Q: How can an antibody grip a site where hydrophobic side chains lie among charged groups and polar backbone? The target is thiamine biosynthesis protein ThiS from a Euryarchaeota archaeon, and the binder is an antibody Fv.

Target sequence: MQVTLLSNGDEISVELDNGSTVRQVLDLAKIHPSTVIVSYEDTVLPHSTILNGDIKLDITIVSSGG

Starting binder: VH: EVQLVQSGAEVKKPGSSVKVSCKASGGSFRRSIFSWVRQAPGQGLEWMGVIIVTLDSTNYAQKFQGRVTITADESTSTAYMELSSLRSEDTAVYYCARADVADFVFFSWGQGTLVTVSS VL: NFMLTQPHSVSESPGKTVTISCTRSSGSIRDSNVQWYQQRPGSAPTTVIYENNIRPSGVPDRFSGSIDSSSNSASLTISGLKTEDEADYYCQSPDIKNLQYVFGGGTKLTVL

A model of the two together, with the target as the first chain:
């Protein structure tokens, strides 16, 4: 499956097997999981969420300030 | 590890409101998901609602819709639950629980706040 | 929307093994992760299993979790039972799409 990560107009696409998790997508994209919130159509997804098909995910970078 | 300290026990009259606080220390407050879960005497855990702090996004169990309000104050690292129109069936221990937006797992629980509703 | 159903109580002798079931009413048990919480009398719940089968740091390895698609259920297994394991146990699974948290009714474990 092809998973596309969207952040502020930028795209990163990764290829994974069906049944892979959001965490595995972030690892392949070399995105540190502690720095981002992942969502799909305004639903925040836990990083353990299993993906079973091509999908576009939104990435929100979490600032370190309070 | 995130620690959660809740406000003290309260005795309330029917028809009034209660606001319970939950102060978090450690972790990232902005990345927090706070749930409120109550437990009536001799009963199981009953989920009341949730807030995702970064998004200011709330949702409530249908049973409490219209009576419960969950808020978060980033400046004091404190989550709140307010329950209105209290009745005797609302007598319970009220827990806050915190998860990170990465996992949605409640690793941290407050000590509980006993709210007693009696005339 | 789904419910999680647990037995009301289970009991077993020290040193033995007990399994507590958690059956999902609709959709697949695989659709979201299952957590298990332990609550001792007078205390707040603590997490003993998350993401179906992972133990948090500090939880003894005699606690294990599993899921079974054929029965649409999750299980908490405690081997080498100790009297300190006497507690209430809750399974929990999020309904991510609706931003809801579903708890099982709880199981009272008695160690006799």
């Amino acid at each position: 499956m092809q998973v596309t990560l969207l952040s502020n107009g930028d795209e990163i696409s990764v290829e994974l097997d069906n049944g892979s998790t959001v965490r595995q997508v972030l690892d392949l994209a070399k995105i540190h999981p502690s720095t981002v919130i992942v969502s799909y159509e305004d639903t925040v997804l836990p990083h353990s969420t299993i993906l079973n098909g091509d999908i576009k995910l939104d990435i929100t970078i979490v600032s370190s300030g309070g | 590890e995130v620690q959660l300290v809740q406000s003290g026990a309260e005795v309330k009259k029917p028809g009034s409101s209660v606001k319970v606080s939950c102060k978090a220390s450690g972790g990232s407050f902005r990345r927090s998901i706070f749930s409120w879960v109550r437990q009536a005497p001799g009963q199981g855990l009953e989920w009341m609602g949730v807030i995702i702090v970064t998004l200011d996004s709330t949702n409530y169990a249908q049973k409490f819709q219209g009576r419960v309000t969950i808020t978060a104050d980033e400046s004091t690292s404190t989550a709140y639950m307010e329950l209105s129109s209290l009745r005797s069936e609302d007598t319970a221990v009220y827990y806050c629980a915190r998860a990170d937006v990465a996992d949605f797992v409640f690793f941290s629980w407050g000590q509980g706040t006993l709210v007693t509703v009696s005339s | 929307n789904f419910m999680l159903t647990q037995p009301h109580s289970v009991s077993e002798s020290p040193g033995k093994t007990v399994t507590i079931s958690c059956t999902r009413s609709s959709g697949s048990i695989r659709d979201s992760n299952v957590q298990w919480y332990q609550q001792r009398p007078g205390s707040a719940p603590t997490t003993v299993i998350y993401e179906n089968n992972i133990r948090p740091s500090g939880v003894p390895d005699r606690f294990s979790g599993s899921i079974d698609s054929s029965s649409n259920s999750a299980s908490l297994t405690i081997s080498g039972l100790k009297t300190e394991d006497e507690a209430d146990y809750y399974c929990q699974s999020p309904d991510i799409k609706n931003l809801q948290y579903v708890f099982g009714g709880g199981t009272k474990l008695t160690v006799l």

A: It has to cover nonpolar surface while giving partners to the polar groups it buries. The structures and binding effects discussed here are inferred by computation, not observed. H: and L: mark the binder's heavy and light chains, and unprefixed residues belong to the target. Numbering is sequential along each chain. Each candidate is compared with the baseline, the best design so far.

Q: What do H:Val101→Phe and L:Asn33→Ala do?

A: Predicted binding is greatly reduced. In the baseline, H:Val101 in CDR-H3 rests against Ile37, and L:Asn33 in CDR-L1 hydrogen-bonds to Ser48. The candidate has no reliable modelled placement, so the cause is unclear.

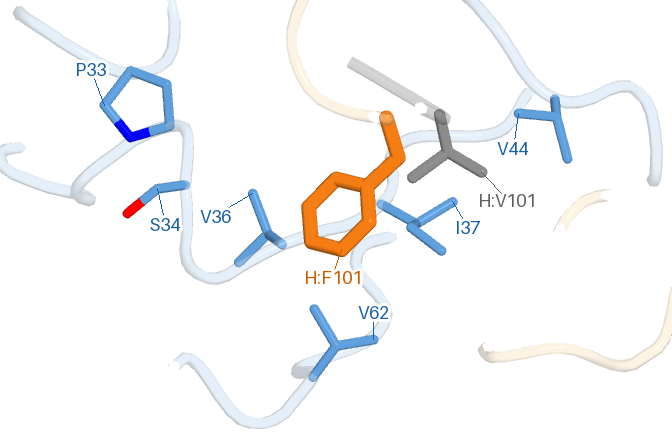
H:Val101→Phe near Ile37 and Val62, with the old side chain gray, the new one orange and target residues blue. The close-ups each come from a single predicted structure, whose polar contacts are dashed; some don't hold up in repeat predictions, and the text doesn't count them.

Q: And H:Arg31→Ile with H:Asp103→Leu?

A: This candidate is predicted to bind far more weakly. H:Arg31 in CDR-H1 hydrogen-bonds to the backbone of Ser34 and Val36, while H:Asp103 only grazes Pro46. An isoleucine side chain cannot make such bonds, but the new structure is too uncertain to interpret.

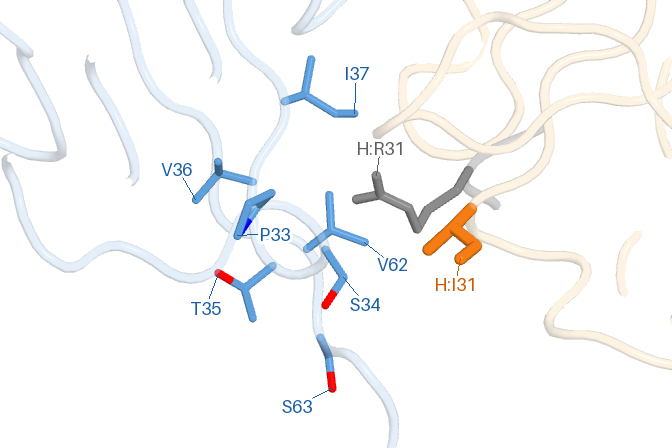
H:Arg31→Ile near Ser34 and Val36.

Q: What about H:Arg31→Ser with L:Glu51→Asp?

A: Predicted binding is essentially unchanged, and the baseline stays. The arginine's backbone bonds disappear, as does the salt bridge from L:Glu51 in CDR-L2 to Arg23. The binder shifts, taking H:Ala102 off His47, but H:Arg30 now bonds to the Val62 backbone and CDR-H2 gains packing, which may compensate.

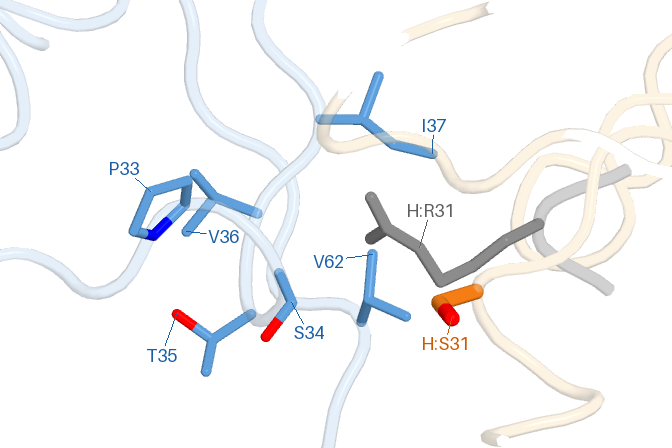
H:Arg31→Ser near Ser34 and Val62.

Q: How does H:Ser57→Lys fare?

A: Predicted binding is greatly improved, and this becomes the baseline. The CDR-H2 serine has no lasting target contact, whereas lysine hydrogen-bonds to the backbone of Asp42, in a loop. Its length probably brings a donor within reach. H:Arg31 also gains a bond to the Pro33 backbone.

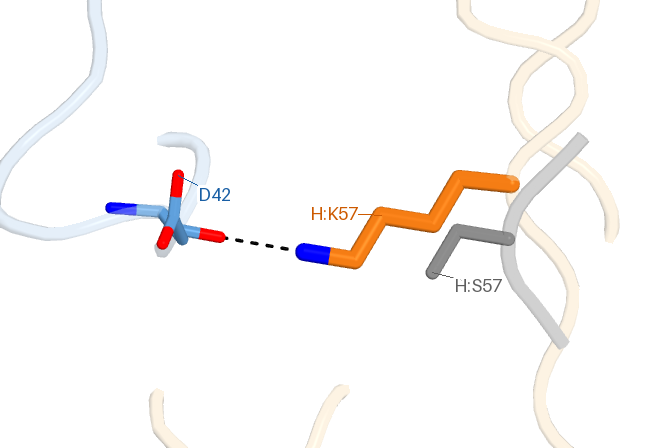
H:Ser57→Lys near Asp42.

Q: What does H:Ala102→Ser do?

A: It reduces predicted binding. Either residue lies against His47 and forms a backbone-to-backbone hydrogen bond with it, so the contacts do not explain the loss.

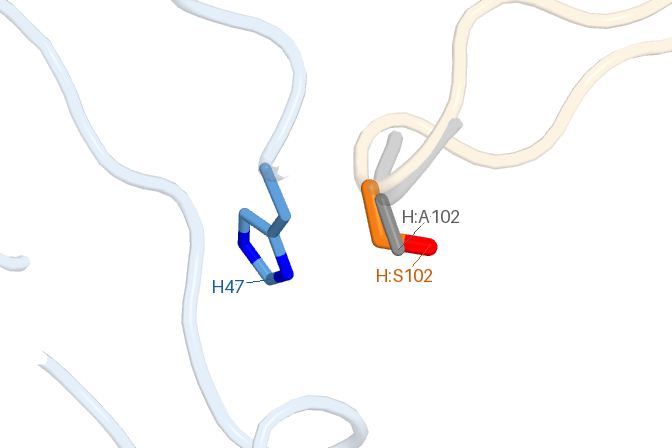
H:Ala102→Ser near His47.

Q: And H:Arg31→Trp with H:Ala102→Thr?

A: Much weaker binding is predicted. Tryptophan leans on Val62 but loses arginine's bonds to the Pro33, Ser34 and Val36 backbone, while threonine keeps the His47 contacts. The lost bonds are a plausible cause, though either replacement could contribute.

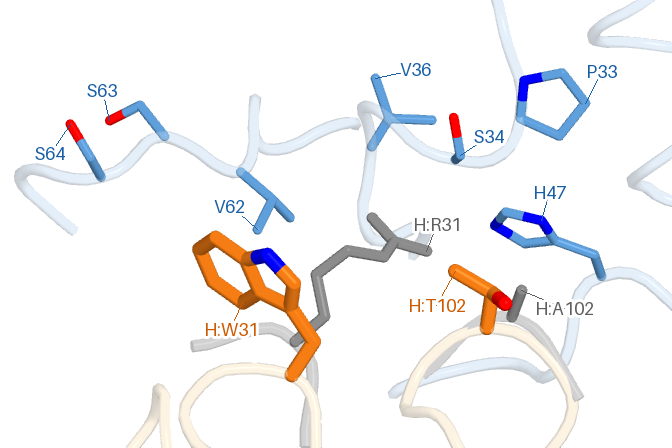
H:Arg31→Trp and H:Ala102→Thr near Ser34, His47 and Val62.

Q: What happens with H:Lys57→Asn?

A: Predicted binding is reduced. The bond to Asp42 disappears with nothing in its place. Asparagine can donate hydrogen bonds but, like serine, is probably too short here.

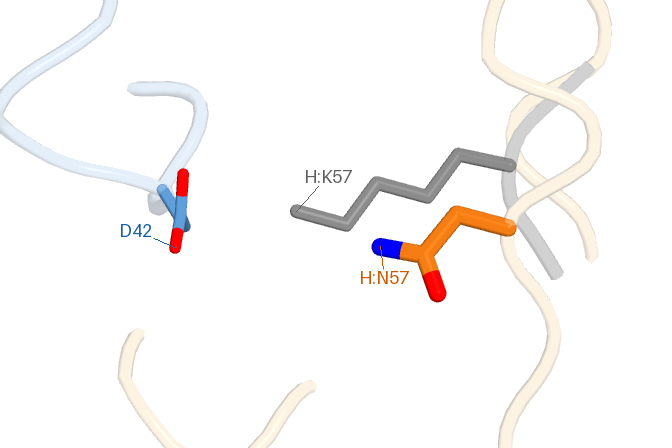
H:Lys57→Asn near Asp42.

Q: How about H:Leu55→Ile with L:Asn33→Asp?

A: Predicted binding stays about level, so neither is kept. H:Leu55 in CDR-H2 sits against Ile37, whereas isoleucine merely brushes Val44. Aspartate preserves the hydrogen bond to Ser48.

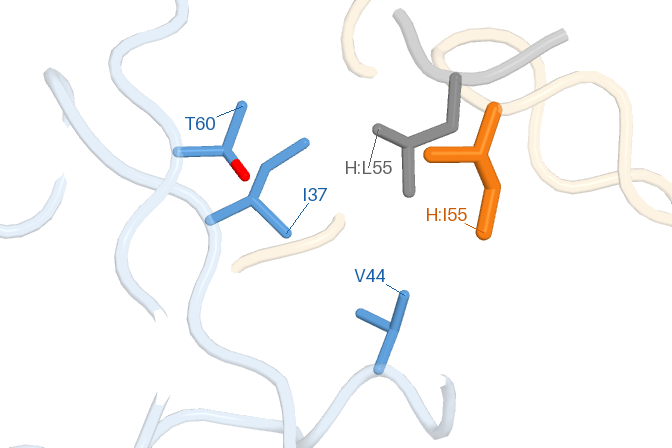
H:Leu55→Ile near Ile37 and Val44.

Q: And H:Arg30→Ala with H:Val101→Trp?

A: The pair sharply reduces predicted binding. Alanine gives up faint contact with Val62 and Ser63. Tryptophan touches Val36 and Val62 as well as Ile37, but H:Arg31 loses its Pro33 bond. The bulky ring may disturb its neighbours despite reaching more of the target.

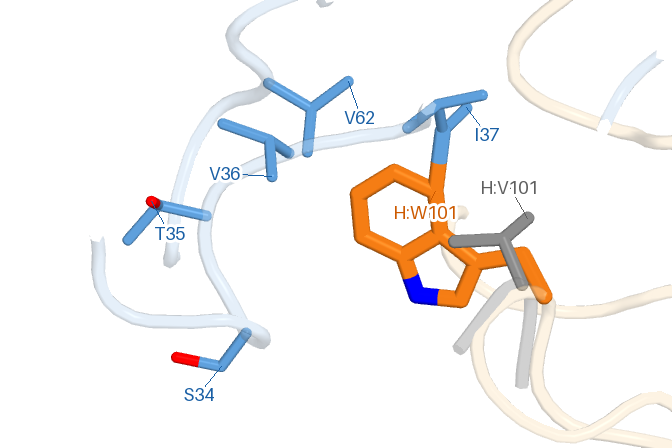
H:Val101→Trp near Val36, Ile37 and Val62.

Q: What comes of L:Ile54→Lys with L:Pro94→Leu?

A: This candidate is predicted to bind more tightly, and both replacements carry forward. Neither old residue contacts the target consistently. Leucine in CDR-L3 now meets Pro46, while lysine in CDR-L2 sits near the similarly charged Arg23. The hydrophobic contact may outweigh that repulsion, but the effects are not separated.

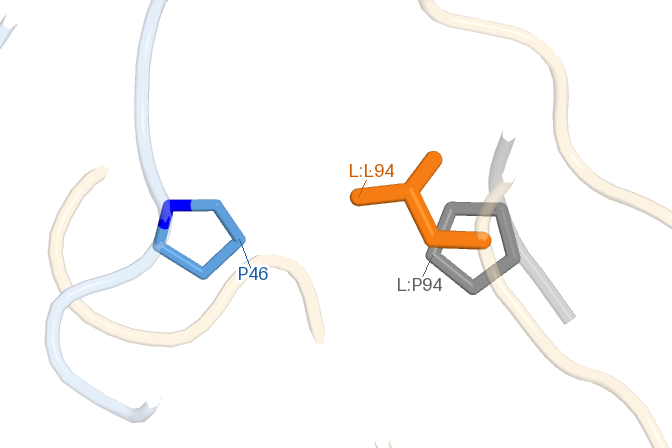
L:Pro94→Leu near Pro46.

Q: What about H:Ala102→Ser with L:Asn33→Pro?

A: Predicted binding is improved, making this the baseline. Serine keeps the His47 contacts, and proline gives up the Ser48 hydrogen bond. H:Arg31 picks up a Val36 backbone bond absent from the preceding baseline, while H:Thr54 and H:Leu55 leave Ile37. Serine alone is unfavorable in an earlier baseline, so the gain may depend on proline or on the combination.

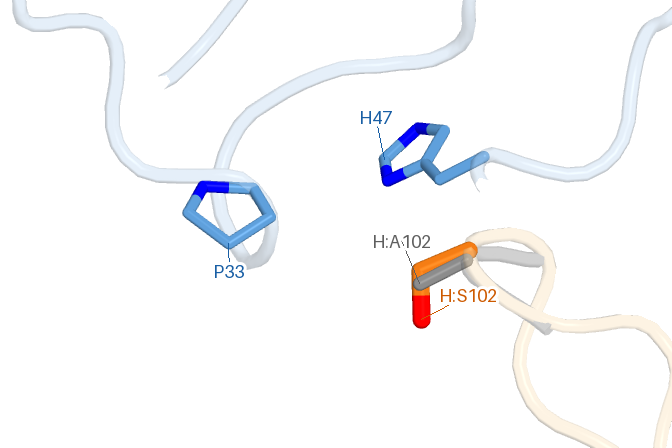
H:Ala102→Ser near Pro33 and His47.

Q: And H:Arg31→Tyr with L:Ile96→Leu?

A: Predicted binding falls steeply. Leucine retains isoleucine's contact with Pro46, but tyrosine trades arginine's backbone bonds for packing against Val62, and H:Lys57 loses its Asp42 bond. Aromatic packing seems a poor substitute for those polar links.

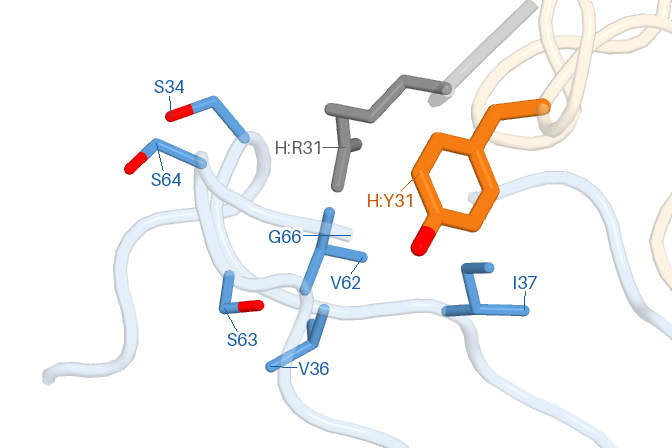
H:Arg31→Tyr near Ser34, Val36 and Val62.

Q: What do H:Thr54→Val and H:Val105→Ala do?

A: They leave predicted binding about the same and are not kept. Valine meets Val62 as the similarly shaped threonine does, suggesting that the hydroxyl is dispensable. Neither residue at H:105 engages the target steadily.

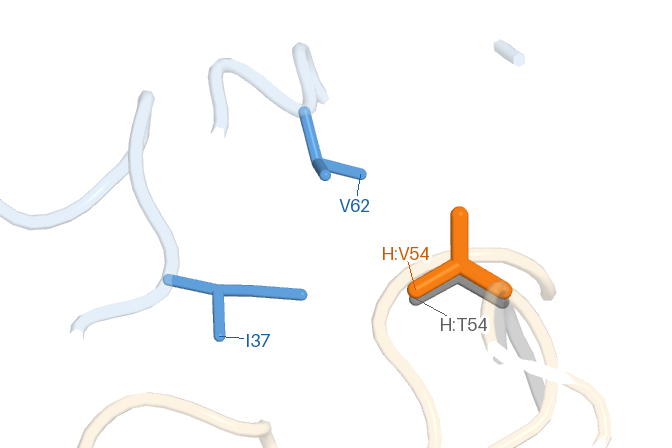
H:Thr54→Val near Ile37 and Val62.

Q: How about H:Phe104→His with L:Pro33→Gly?

A: The candidate is predicted to bind much more weakly. H:Phe104 in CDR-H3 spans Val44 and Pro46, whereas the more polar histidine keeps only Pro46. Glycine loses a glancing contact with Ser48 and may loosen its loop. Bonds from H:Arg31 to Pro33 and Val36, and from H:Lys57 to Asp42, also vanish.

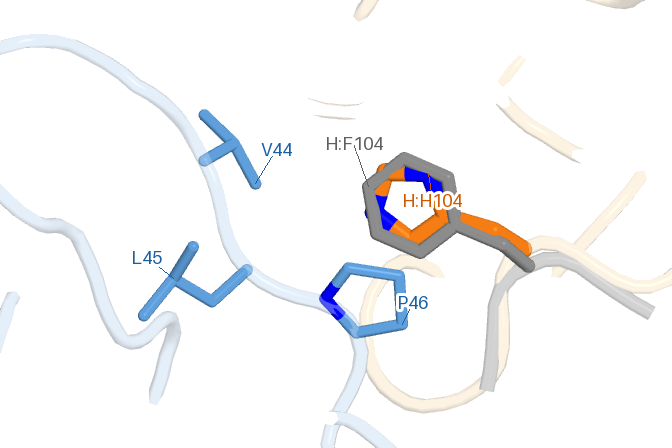
H:Phe104→His near Val44 and Pro46.

Q: And L:Glu51→Tyr with L:Lys97→Leu?

A: Predicted binding is greatly reduced. Tyrosine still touches Ser48 but cannot form the Arg23 salt bridge, while L:97 only skims Thr43 either way. H:Arg31 also loses its Pro33 and Val36 bonds. The earlier aspartate candidate tolerates losing the bridge, so tyrosine's bulk may matter too.

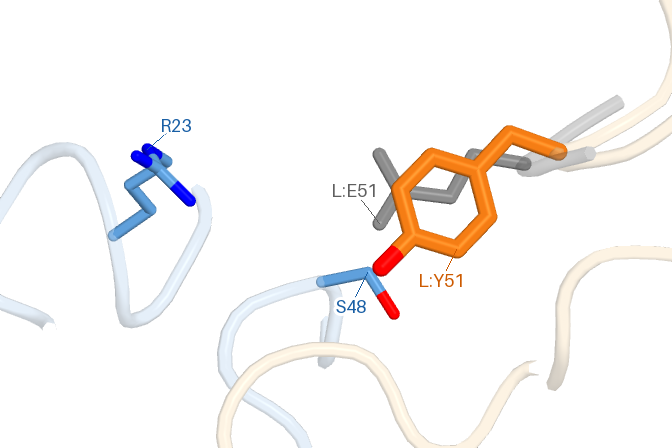
L:Glu51→Tyr near Arg23 and Ser48.

Q: What happens with H:Ser102→Leu?

A: Far weaker binding is predicted. Leucine keeps the His47 contacts and adds packing against Pro33, but H:Arg31 loses its bonds to Pro33 and Val36. The larger side chain probably disrupts that arrangement, and extra packing elsewhere, against Ile37 and Thr49, does not make up for it.

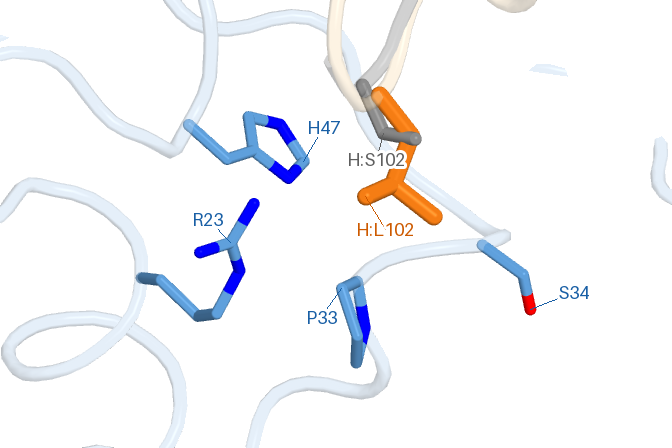
H:Ser102→Leu near Pro33 and His47.

Q: How does H:Arg31→Pro fare?

A: It is predicted to bind more weakly. Proline touches Val62 but has no donor to replace arginine's backbone bonds, and H:Lys57 lets go of Asp42. New packing elsewhere, against Ile37 and Pro33, may cushion the loss.

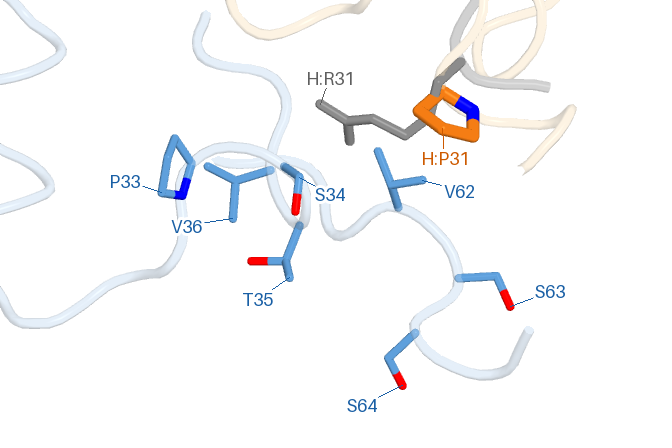
H:Arg31→Pro near Pro33, Ser34 and Val62.

Q: And H:Phe29→His with H:Phe104→Val?

A: A large reduction in binding is predicted. H:Phe29 has no regular target contact but may support CDR-H1, and valine offers less surface than H:Phe104 for covering Val44 and Pro46. Without a dependable model of this complex, both explanations are tentative.

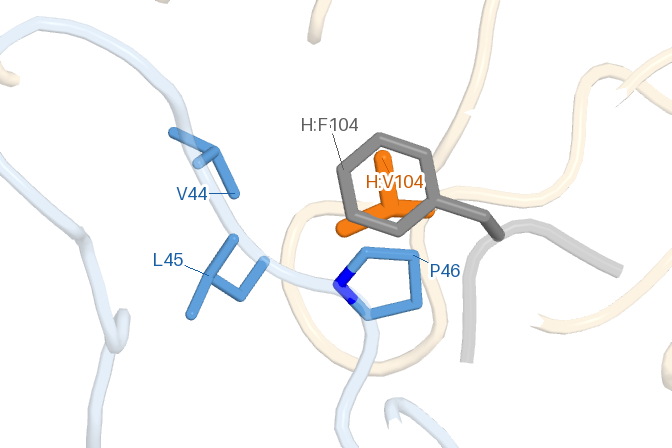
H:Phe104→Val near Val44 and Pro46.

Q: Which design comes out best overall?

A: It carries H:Ser57→Lys, H:Ala102→Ser, L:Asn33→Pro, L:Ile54→Lys and L:Pro94→Leu. It is predicted to bind far more tightly than the start, and its interface is modelled with confidence.

Its sequence: VH: EVQLVQSGAEVKKPGSSVKVSCKASGGSFRRSIFSWVRQAPGQGLEWMGVIIVTLDKTNYAQKFQGRVTITADESTSTAYMELSSLRSEDTAVYYCARADVSDFVFFSWGQGTLVTVSS VL: NFMLTQPHSVSESPGKTVTISCTRSSGSIRDSPVQWYQQRPGSAPTTVIYENNKRPSGVPDRFSGSIDSSSNSASLTISGLKTEDEADYYCQSLDIKNLQYVFGGGTKLTVL

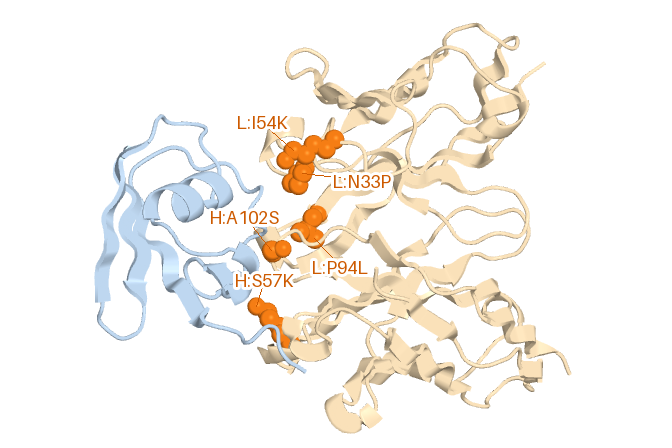
The whole final complex, with the target pale blue, the binder pale orange and side chains that differ from the start as orange spheres.

Q: What does this target want from a binder?

A: The predictions favor long hydrogen-bond donors that reach its backbone: lysine at H:57 for Asp42, and arginine at H:31 for Pro33, Ser34 and Val36. They also favor hydrophobic cover, with compact H:Val101 on Ile37, aromatic H:Phe104 across Val44 and Pro46, and aliphatic L:Leu94 and L:Ile96 around Pro46. A small residue suits H:102, whose backbone pairs with His47, and an acidic L:Glu51 complements Arg23.

They disfavor shortening H:57 or putting leucine at H:102 or proline at H:31. Candidates with aromatic rings at H:31, H:101 or L:51, or a smaller residue at H:104, also fare poorly, though that evidence comes from paired replacements. Above all, the predictions argue against gaining extra packing at the cost of hydrogen bonds to the target's backbone.